# Fitting a minibinder to a Streptosporangiales ATP-binding protein

The surface this binder covers is mostly helical. It holds a run of acidic side chains, an arginine at either side, and a hydrophobic patch of leucine, isoleucine and tyrosine beside a glycine-rich loop. It belongs to the target, an ATP-binding protein from Streptosporangiales, of which the sequence here may be one domain. Every structure and effect on binding below is computed from predicted interfaces, and none is measured.

Target sequence: MSPSSVVLLPYAPSSVAVARQCLSADLHEWGVYETAIDDAVLVVSELLSNALRHAHPLPCGQVRVAWRWTDGHVEVAVSDGGAATEPRAGRAPLSSLGGRGLGIVEYLADRWGVRHDGEVTTVWAVVTALNPAMNGHVPVPEPVVQECI

Starting minibinder, 72 residues: LLEELLERIESGGLEPYLERLAERRSFEDQKRIYRALTSPEFTRAYPEAADRYADRFLELMSRIFRRRREAQ

Predicted starting complex, target first:
């Protein structure tokens, strides 16, 4: 029942604009608050820009971008073929990205992480679009990482 | 804001102007500027350049955000 989308885009800088437009259109259609849309658009732009700059494309030569709207949360995920440098304990691109290139993501997202599945690396983030009536609820502690399918 | 961005791109001075804006504005104001740069109005006016300016501004935002956090 939770609306979601997945797009496969060329491994090129122009794909950031396409991802922005598609994400924004979907979130508007799904009734997401404007401020949360703004934050989600920044998050997807930063995640995708960092993947294009620092990672390899997927085996198909593309990059995968996905998002989902669930109970006041926007989840965004970018999947690529892994870092140009050898990974270190599953953290290689993220430590150089998350600490310096992804500071906005860490600030805007309630949660974020990295998942590896074979040669595919996925960086994901969850932005909370709290309704004032829902303020103070923390719905999901840990399953988000594993249930991003 | 949109009118000023359009005027600056026509004069060839948009990139230095964006750098000044990013340096002088709060994160919330920077988000508003980014929304203008990614708006249909701006993109339609300069379809060949709009994405580059939006990407550049995001890079500025990210760099400035990190610098400001480190100063605390």
């Amino acid at each position: 029942m939770s609306p979601s989308s997945v797009v496969l885009l060329p491994y090129a800088p122009s794909s950031v604009a396409v991802a922005r437009q598609c994400l924004s259109a979907d979130l508007h259609e799904w009734g997401v608050y404007e401020t949360a849309i703004d934050d989600a658009v920044l998050v997807v732009s930063e995640l995708l820009s960092n993947a294009l700059r620092h990672a390899h494309p997927l085996p198909c030569g593309q990059v995968r971008v996905a998002w989902r709207w669930t109970d006041g949360h926007v989840e965004v995920a970018v999947s690529d073929g892994g870092a140009a440098t050898e990974p270190r304990a599953g953290r290689a691109p993220l430590s150089s990205l998350g600490g310096r290139g992804l500071g906005i993501v860490e600030y805007l997202a309630d949660r974020w992480g990295v998942r590896h599945d074979g040669e595919v690396t996925t960086v994901w983030a969850v932005v909370t679009a709290l309704n004032p009536a829902m303020n103070g609820h923390v719905p999901v502690p840990e399953p988000v990482v594993q249930e991003c399918i | 804001l949109l009118e000023e961005l359009l005027e600056r791109i026509e004069s060839g001075g948009l990139e230095p102007y964006l750098e000044r804006l990013a340096e002088r504005r709060s994160f919330e104001d920077q988000k508003r500027i980014y929304r203008a740069l990614t708006s249909p109005e701006f993109t339609r006016a300069y379809p060949e350049a709009a994405d580059r300016y939006a990407d550049r501004f995001l890079e500025l935002m990210s760099r400035i955000f990190r610098r400001r956090r480190e100063a605390q």

The binder meets the target through helix 3, which carries Phe27, Lys31, Tyr34, Arg35 and Thr38, and helix 5, which carries Asp51, Asp55, Leu58, Met61, Ser62 and Phe65. All mutations are in the binder. Each mutant is built from and compared with the reference, the best design so far, and its mutations carry forward only if it becomes the new reference.

## The two contact helices

The first mutant has tyrosine in place of Phe27 and Leu58, and histidine in place of Asp55 and Ser62. On the target, Phe27 lies against Ile104, Tyr107 and Leu108, Asp55 pairs with Arg20, Leu58 touches Ser45, and Ser62 hydrogen-bonds to Glu46. For predicted binding, the set is severely detrimental. No reliable placement emerges, perhaps because rings at 58 and 62 crowd the interface.

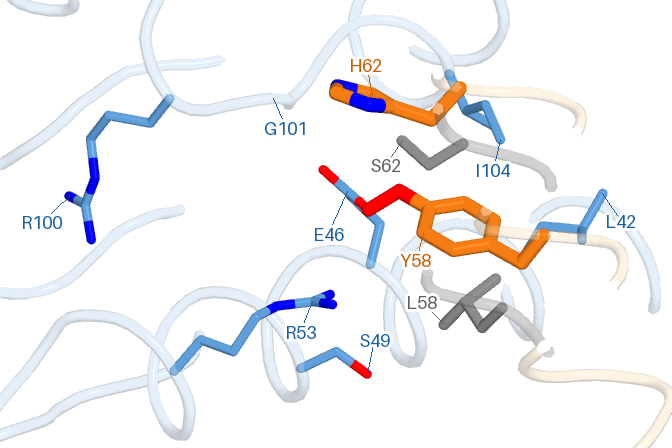
Tyrosine in place of Leu58 and histidine in place of Ser62 near target Glu46 and Ile104, with old side chains gray, new ones orange and target residues blue. The close-ups each come from a single predicted structure, whose polar contacts are dashed; the description keeps to bonds found in a majority of the models.

Next come tryptophan in place of Tyr34 and asparagine in place of Asp55. Tyr34 hydrogen-bonds to target Arg20 and Ser45 and leans on target Leu42, while Asp55 offsets that arginine's charge. The pair appears to impair modelled binding. Trp34 rests on target Leu42 and Ser45 without those hydrogen bonds, and Asn55 only grazes target Ser49. The missing polar links are a likely cause.

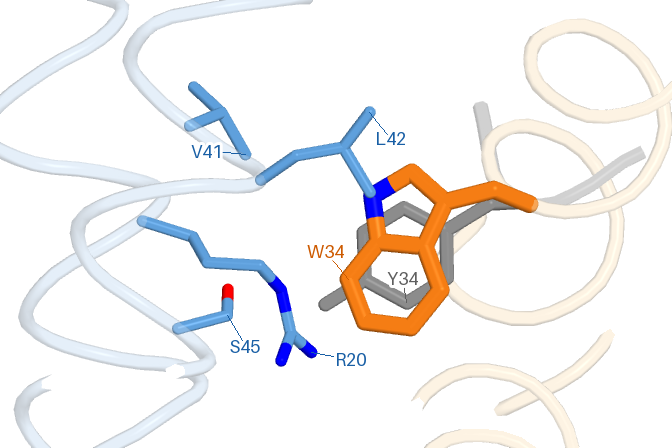
Tryptophan in place of Tyr34, beside target Arg20, Leu42 and Ser45.

Methionine in place of Phe27, on the hydrophobic patch, comes with threonine in place of Arg66, which skims the target's loop. Here the prediction is that binding is down. Met27 keeps target Tyr107 but loses Ile104 and Leu108, and Thr66 still only brushes the loop. A flexible chain may cover the patch less well than a ring.

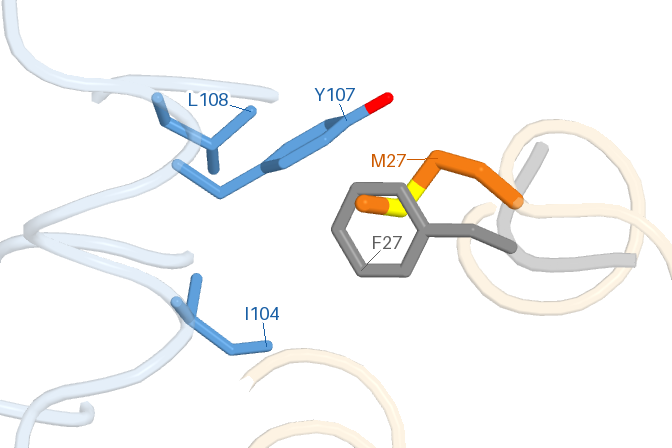
Methionine in place of Phe27, facing target Ile104, Tyr107 and Leu108.

Another mutant puts leucine in place of Phe27, histidine in place of Tyr34, glutamine in place of Asp55 and methionine in place of Arg66. The old residues reach the target's patch, Arg20 and, faintly, its loop. This variant is a far weaker predicted binder. It has no dependable pose, so the loss cannot be traced to one contact.

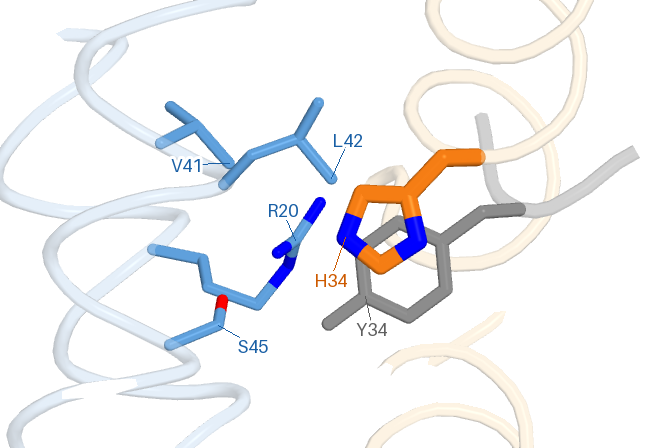
Histidine in place of Tyr34, near target Arg20, Leu42 and Ser45.

## The middle of the interface and its charged rim

Isoleucine in place of Leu58 moves one methyl group in a side chain resting on target Ser45. For computed binding, this is detrimental. Ile58 keeps that contact and adds target Leu42, so the contacts do not explain the drop. Branching next to the backbone may suit the helix less well.

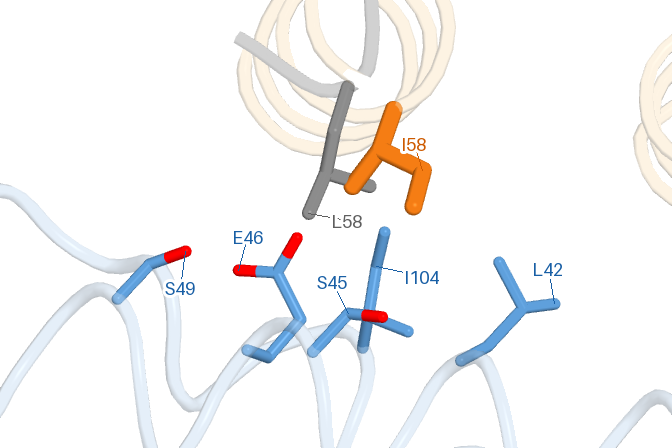
Isoleucine in place of Leu58, among target Leu42, Ser45 and Ile104.

Now consider tryptophan in place of Arg35, asparagine in place of Asp51, methionine in place of Arg66 and glutamate in place of Arg69. Arg35 forms a salt bridge with target Asp38 and Asp51 with target Arg20, while the other two touch little or nothing. The set appears to impair predicted binding. The binder shifts, laying Trp35 on target Asp38 and Val41 and Met66 on target Gly103, and lifting Met61 off target Leu42. Asp55 gains target Ser49 and Arg53, apparently too little to repay the losses.

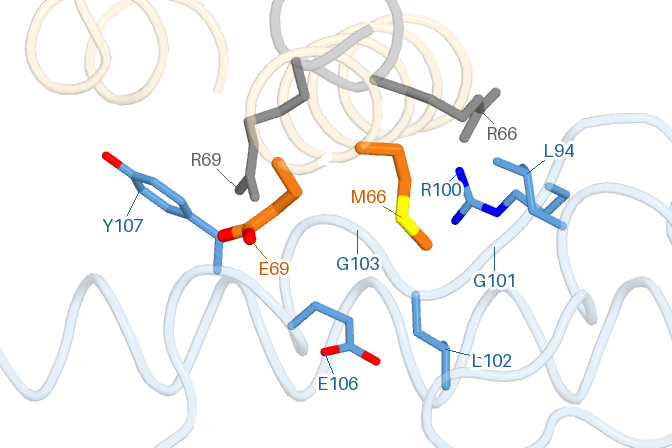
Methionine in place of Arg66 and glutamate in place of Arg69, near target Gly103 and Glu106.

Glutamine in place of Lys31 alters a residue that pairs with target Asp39 and lies along target Leu42. The computed call is that binding is sharply down. The binder can no longer be placed with confidence. Glutamine is polar but uncharged, which suggests that the positive charge matters here.

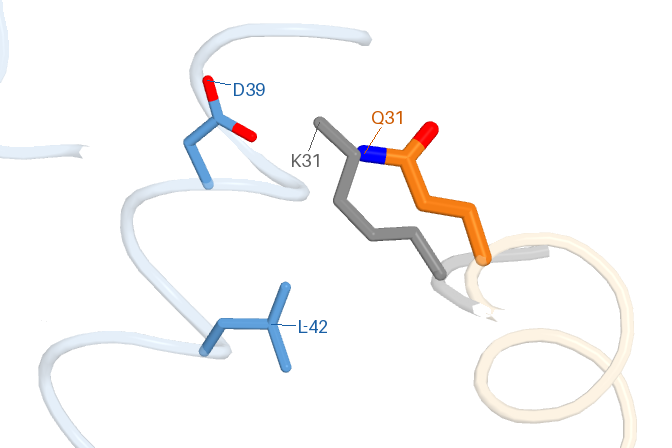
Glutamine in place of Lys31, overlaid on the earlier pose beside target Asp39 and Leu42.

Tryptophan in place of Asp51 accompanies tyrosine in place of Ala54. Asp51 touches target Ala17 and pairs with target Arg20, which Ala54 just reaches. This mutant is expected to bind far more weakly than the reference. Its pose is uncertain, possibly because this edge lacks room for two large rings.

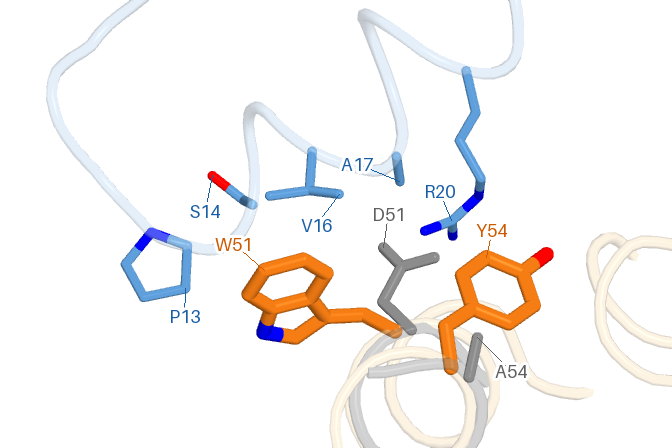
Tryptophan in place of Asp51 and tyrosine in place of Ala54, overlaid on the earlier pose near target Ala17 and Arg20.

Lysine in place of Leu58 and valine in place of Met61 change the residues covering target Ser45 and Leu42. For modelled binding, the pair is highly detrimental. No convincing complex forms. Burying a charge while shortening its hydrophobic neighbour is a plausible cause.

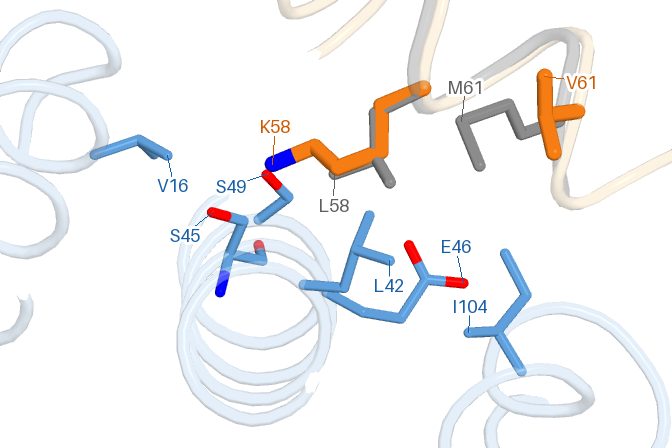
Lysine in place of Leu58 and valine in place of Met61, overlaid on the earlier pose near target Leu42 and Ser45.

## Around the hydrophobic patch and glycine-rich loop

Leucine in place of Phe65 exchanges a ring that sits against target Gly103, Ile104 and Tyr107. The mutation appears to improve predicted binding, and this mutant becomes the reference. Leu65 retains target Ile104 and Tyr107, Phe27 trades target Ile104 for Leu42, and Asp55 moves from target Arg20 to Ser49 and Arg53. The smaller side chain may let both helices settle more comfortably.

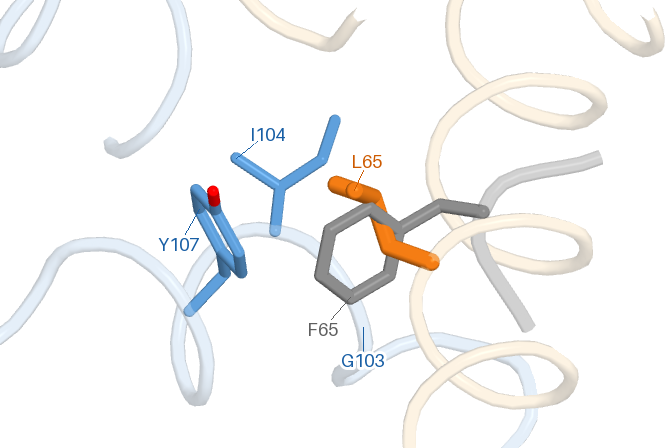
Leucine in place of Phe65, against target Gly103, Ile104 and Tyr107.

The following mutant has glutamate in place of Asp51, proline in place of Leu58, threonine in place of Ser62 and valine in place of Leu65. Asp51 now hardly reaches the target, whereas the other three all touch target Ile104. By prediction, binding is far down. There is no trustworthy pose, and proline, which disrupts helices, is the leading suspect.

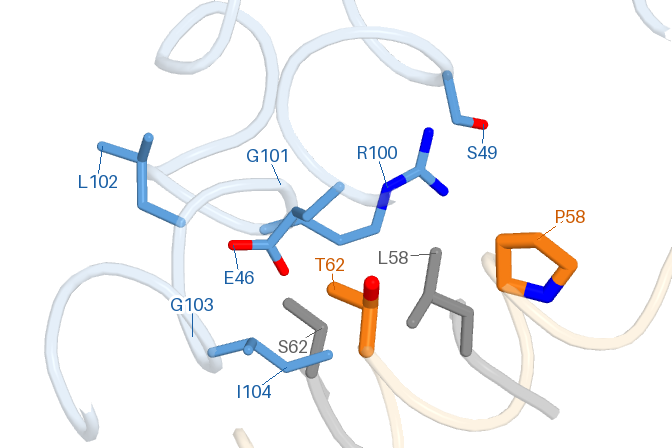
Threonine in place of Ser62 and proline in place of Leu58, overlaid on the earlier pose near target Glu46 and Ile104.

Isoleucine in place of Tyr34 and alanine in place of Arg35 join tyrosine in place of Ser62 and arginine in place of Leu65. Their target partners include Arg20 for Tyr34, Glu34 and Asp38 for Arg35, Glu46 for Ser62, and Tyr107 for Leu65. This variant is a much weaker binder in the model. It finds no clear position, plausibly because polar and hydrophobic contacts are disturbed together.

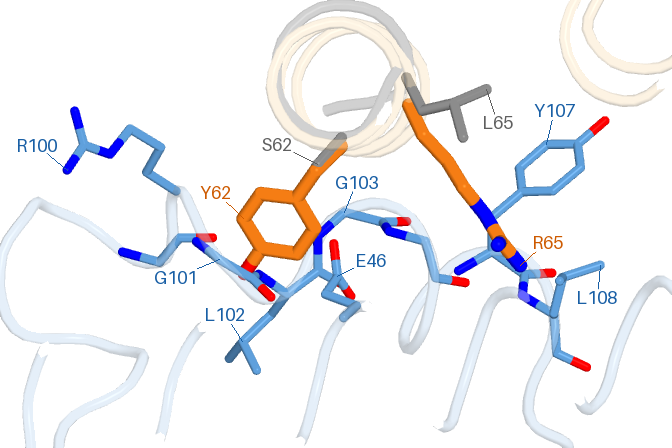
Tyrosine in place of Ser62 and arginine in place of Leu65, overlaid on the earlier pose near target Glu46, Ile104 and Tyr107.

Then come tyrosine in place of Phe27, histidine in place of Lys31, glutamate in place of Asp55 and alanine in place of Met61. Asp55 engages target Ser49 and Arg53, and the others converge on target Leu42. For predicted binding, the combination is strongly detrimental. The placement is unresolved. Losing Lys31 could be enough, judging by the earlier glutamine mutant at that position.

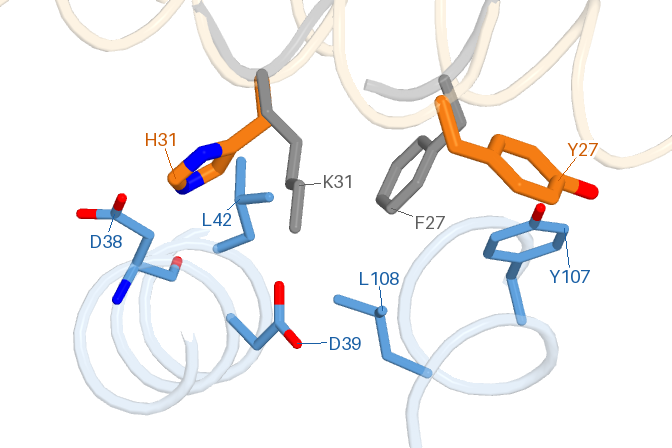
Tyrosine in place of Phe27 and histidine in place of Lys31, overlaid on the earlier pose near target Asp39, Leu42 and Tyr107.

Isoleucine in place of Ser62 is paired with glutamine in place of Arg66. Ser62 hydrogen-bonds to target Glu46 and the backbone of target Gly103, and Arg66 to the target backbone at Gly98 and Gly99. The pair appears to impair computed binding greatly. Ile62 presses against target Glu46 and Ile104, while Gln66 scarcely reaches target Gly103. The hydrogen bonds are gone, and packing probably cannot replace them.

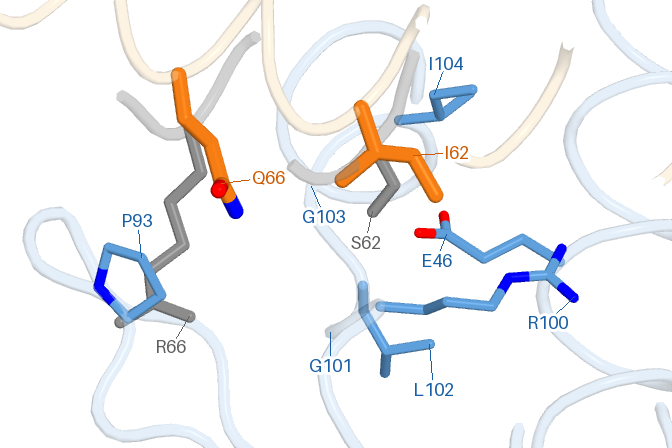
Glutamine in place of Arg66 and isoleucine in place of Ser62, near target Glu46, Gly103 and Ile104.

## Helix 3 and the outlying positions

Lysine in place of Arg35 arrives with isoleucine in place of Leu6, serine in place of Ala49 and arginine in place of Glu59. Only Arg35 has steady partners, target Glu34 and Asp38. The predicted call is that binding is up, and all four mutations enter the reference. Lys35 keeps both salt bridges, and Arg59 lies against target Arg53 despite their like charges. A more positive binder may suit this acidic surface, but the contacts offer no clear explanation.

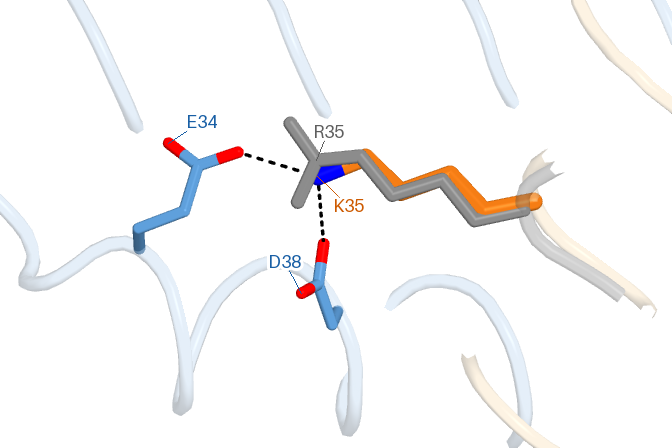
Lysine in place of Arg35, opposite target Glu34 and Asp38.

Leucine in place of Tyr34 and alanine in place of Thr38 are combined with isoleucine in place of Asp55 and tyrosine in place of Leu65. Tyr34 and Thr38 touch target Arg20, Asp55 hydrogen-bonds to target Ser49, and Leu65 sits on the patch. This mutant is a far weaker predicted binder. No firm pose results, perhaps because three polar side chains become nonpolar.

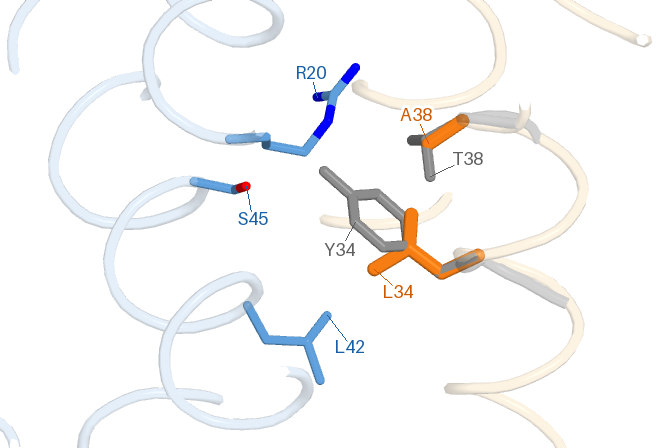
Leucine in place of Tyr34 and alanine in place of Thr38, overlaid on the earlier pose near target Arg20, Leu42 and Ser45.

Isoleucine in place of Tyr34, on its own, changes the residue spanning target Arg20, Leu42 and Ser45. For modelled binding, it is very detrimental. The binder has no reliable placement. Together with the tryptophan mutant at this position, this suggests that the site favors tyrosine's combination of ring and hydroxyl.

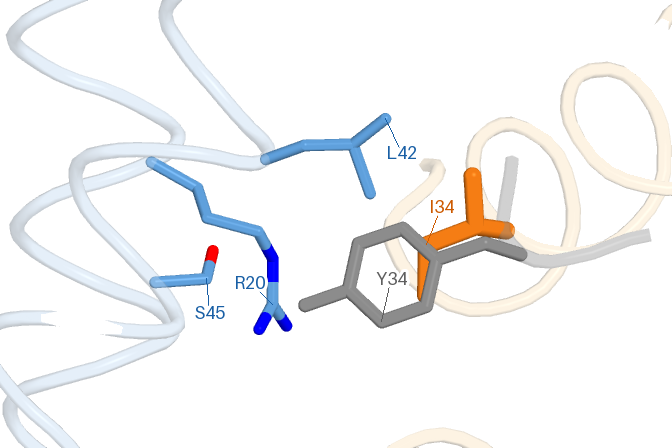
Isoleucine in place of Tyr34, overlaid on the earlier pose beside target Arg20, Leu42 and Ser45.

Aspartate in place of Glu15 and lysine in place of Arg32 preserve charge at two positions with no lasting target contact. The pair appears to improve predicted binding and joins the reference. Neither new residue holds a contact either, so the interface does not explain the gain.

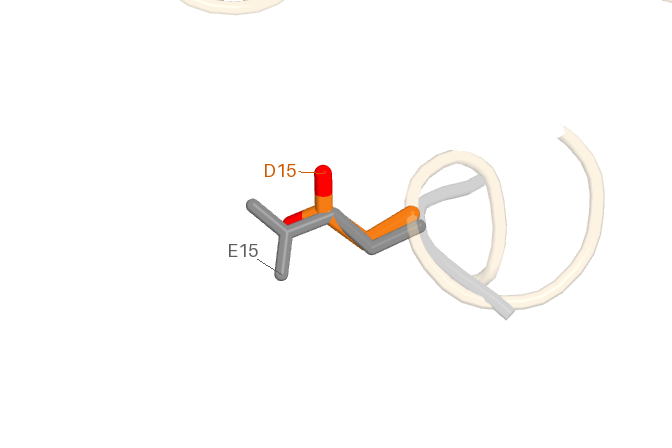
Aspartate in place of Glu15, with no target residue close enough to draw.

## The interface as a whole

That last mutant is the best overall, with a confidently modelled interface and far better predicted binding than the start. It carries the new residues Ile6, Asp15, Lys32, Lys35, Ser49, Arg59 and Leu65.

Final sequence: LLEELIERIESGGLDPYLERLAERRSFEDQKKIYKALTSPEFTRAYPESADRYADRFLRLMSRILRRRREAQ

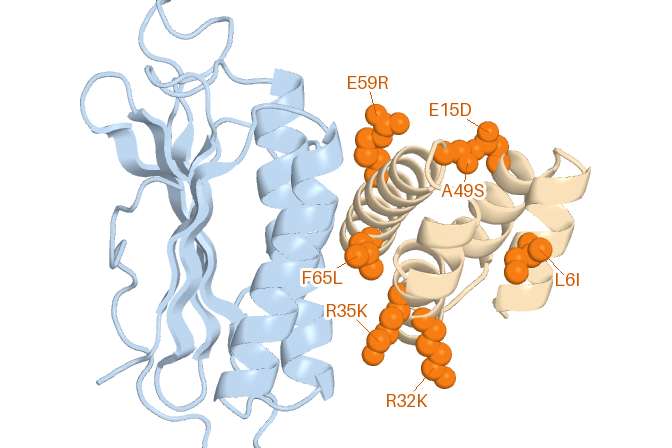
The final complex, with the target pale blue, the binder pale orange and side chains that differ from the start as orange spheres.

On binder helix 3, the predictions favor lysine at 31 for target Asp39 and tyrosine at 34 for target Arg20 and Ser45. On helix 5, they favor leucine over isoleucine at 58 and over phenylalanine at 65. Single mutations support these four choices.

Combined mutations and modelled contacts suggest the rest: phenylalanine at 27 and methionine at 61 on the target's hydrophobic residues, a positive charge at 35 for target Glu34 and Asp38, and aspartate at 55 for target Ser49. Near the glycine-rich loop, they favor a small serine at 62 and a long arginine at 66, both hydrogen-bonding to the target's backbone. The predictions argue against proline or charge at 58, bulky side chains at 51, 54 and 62, and giving up hydrogen bonds for extra hydrophobic bulk.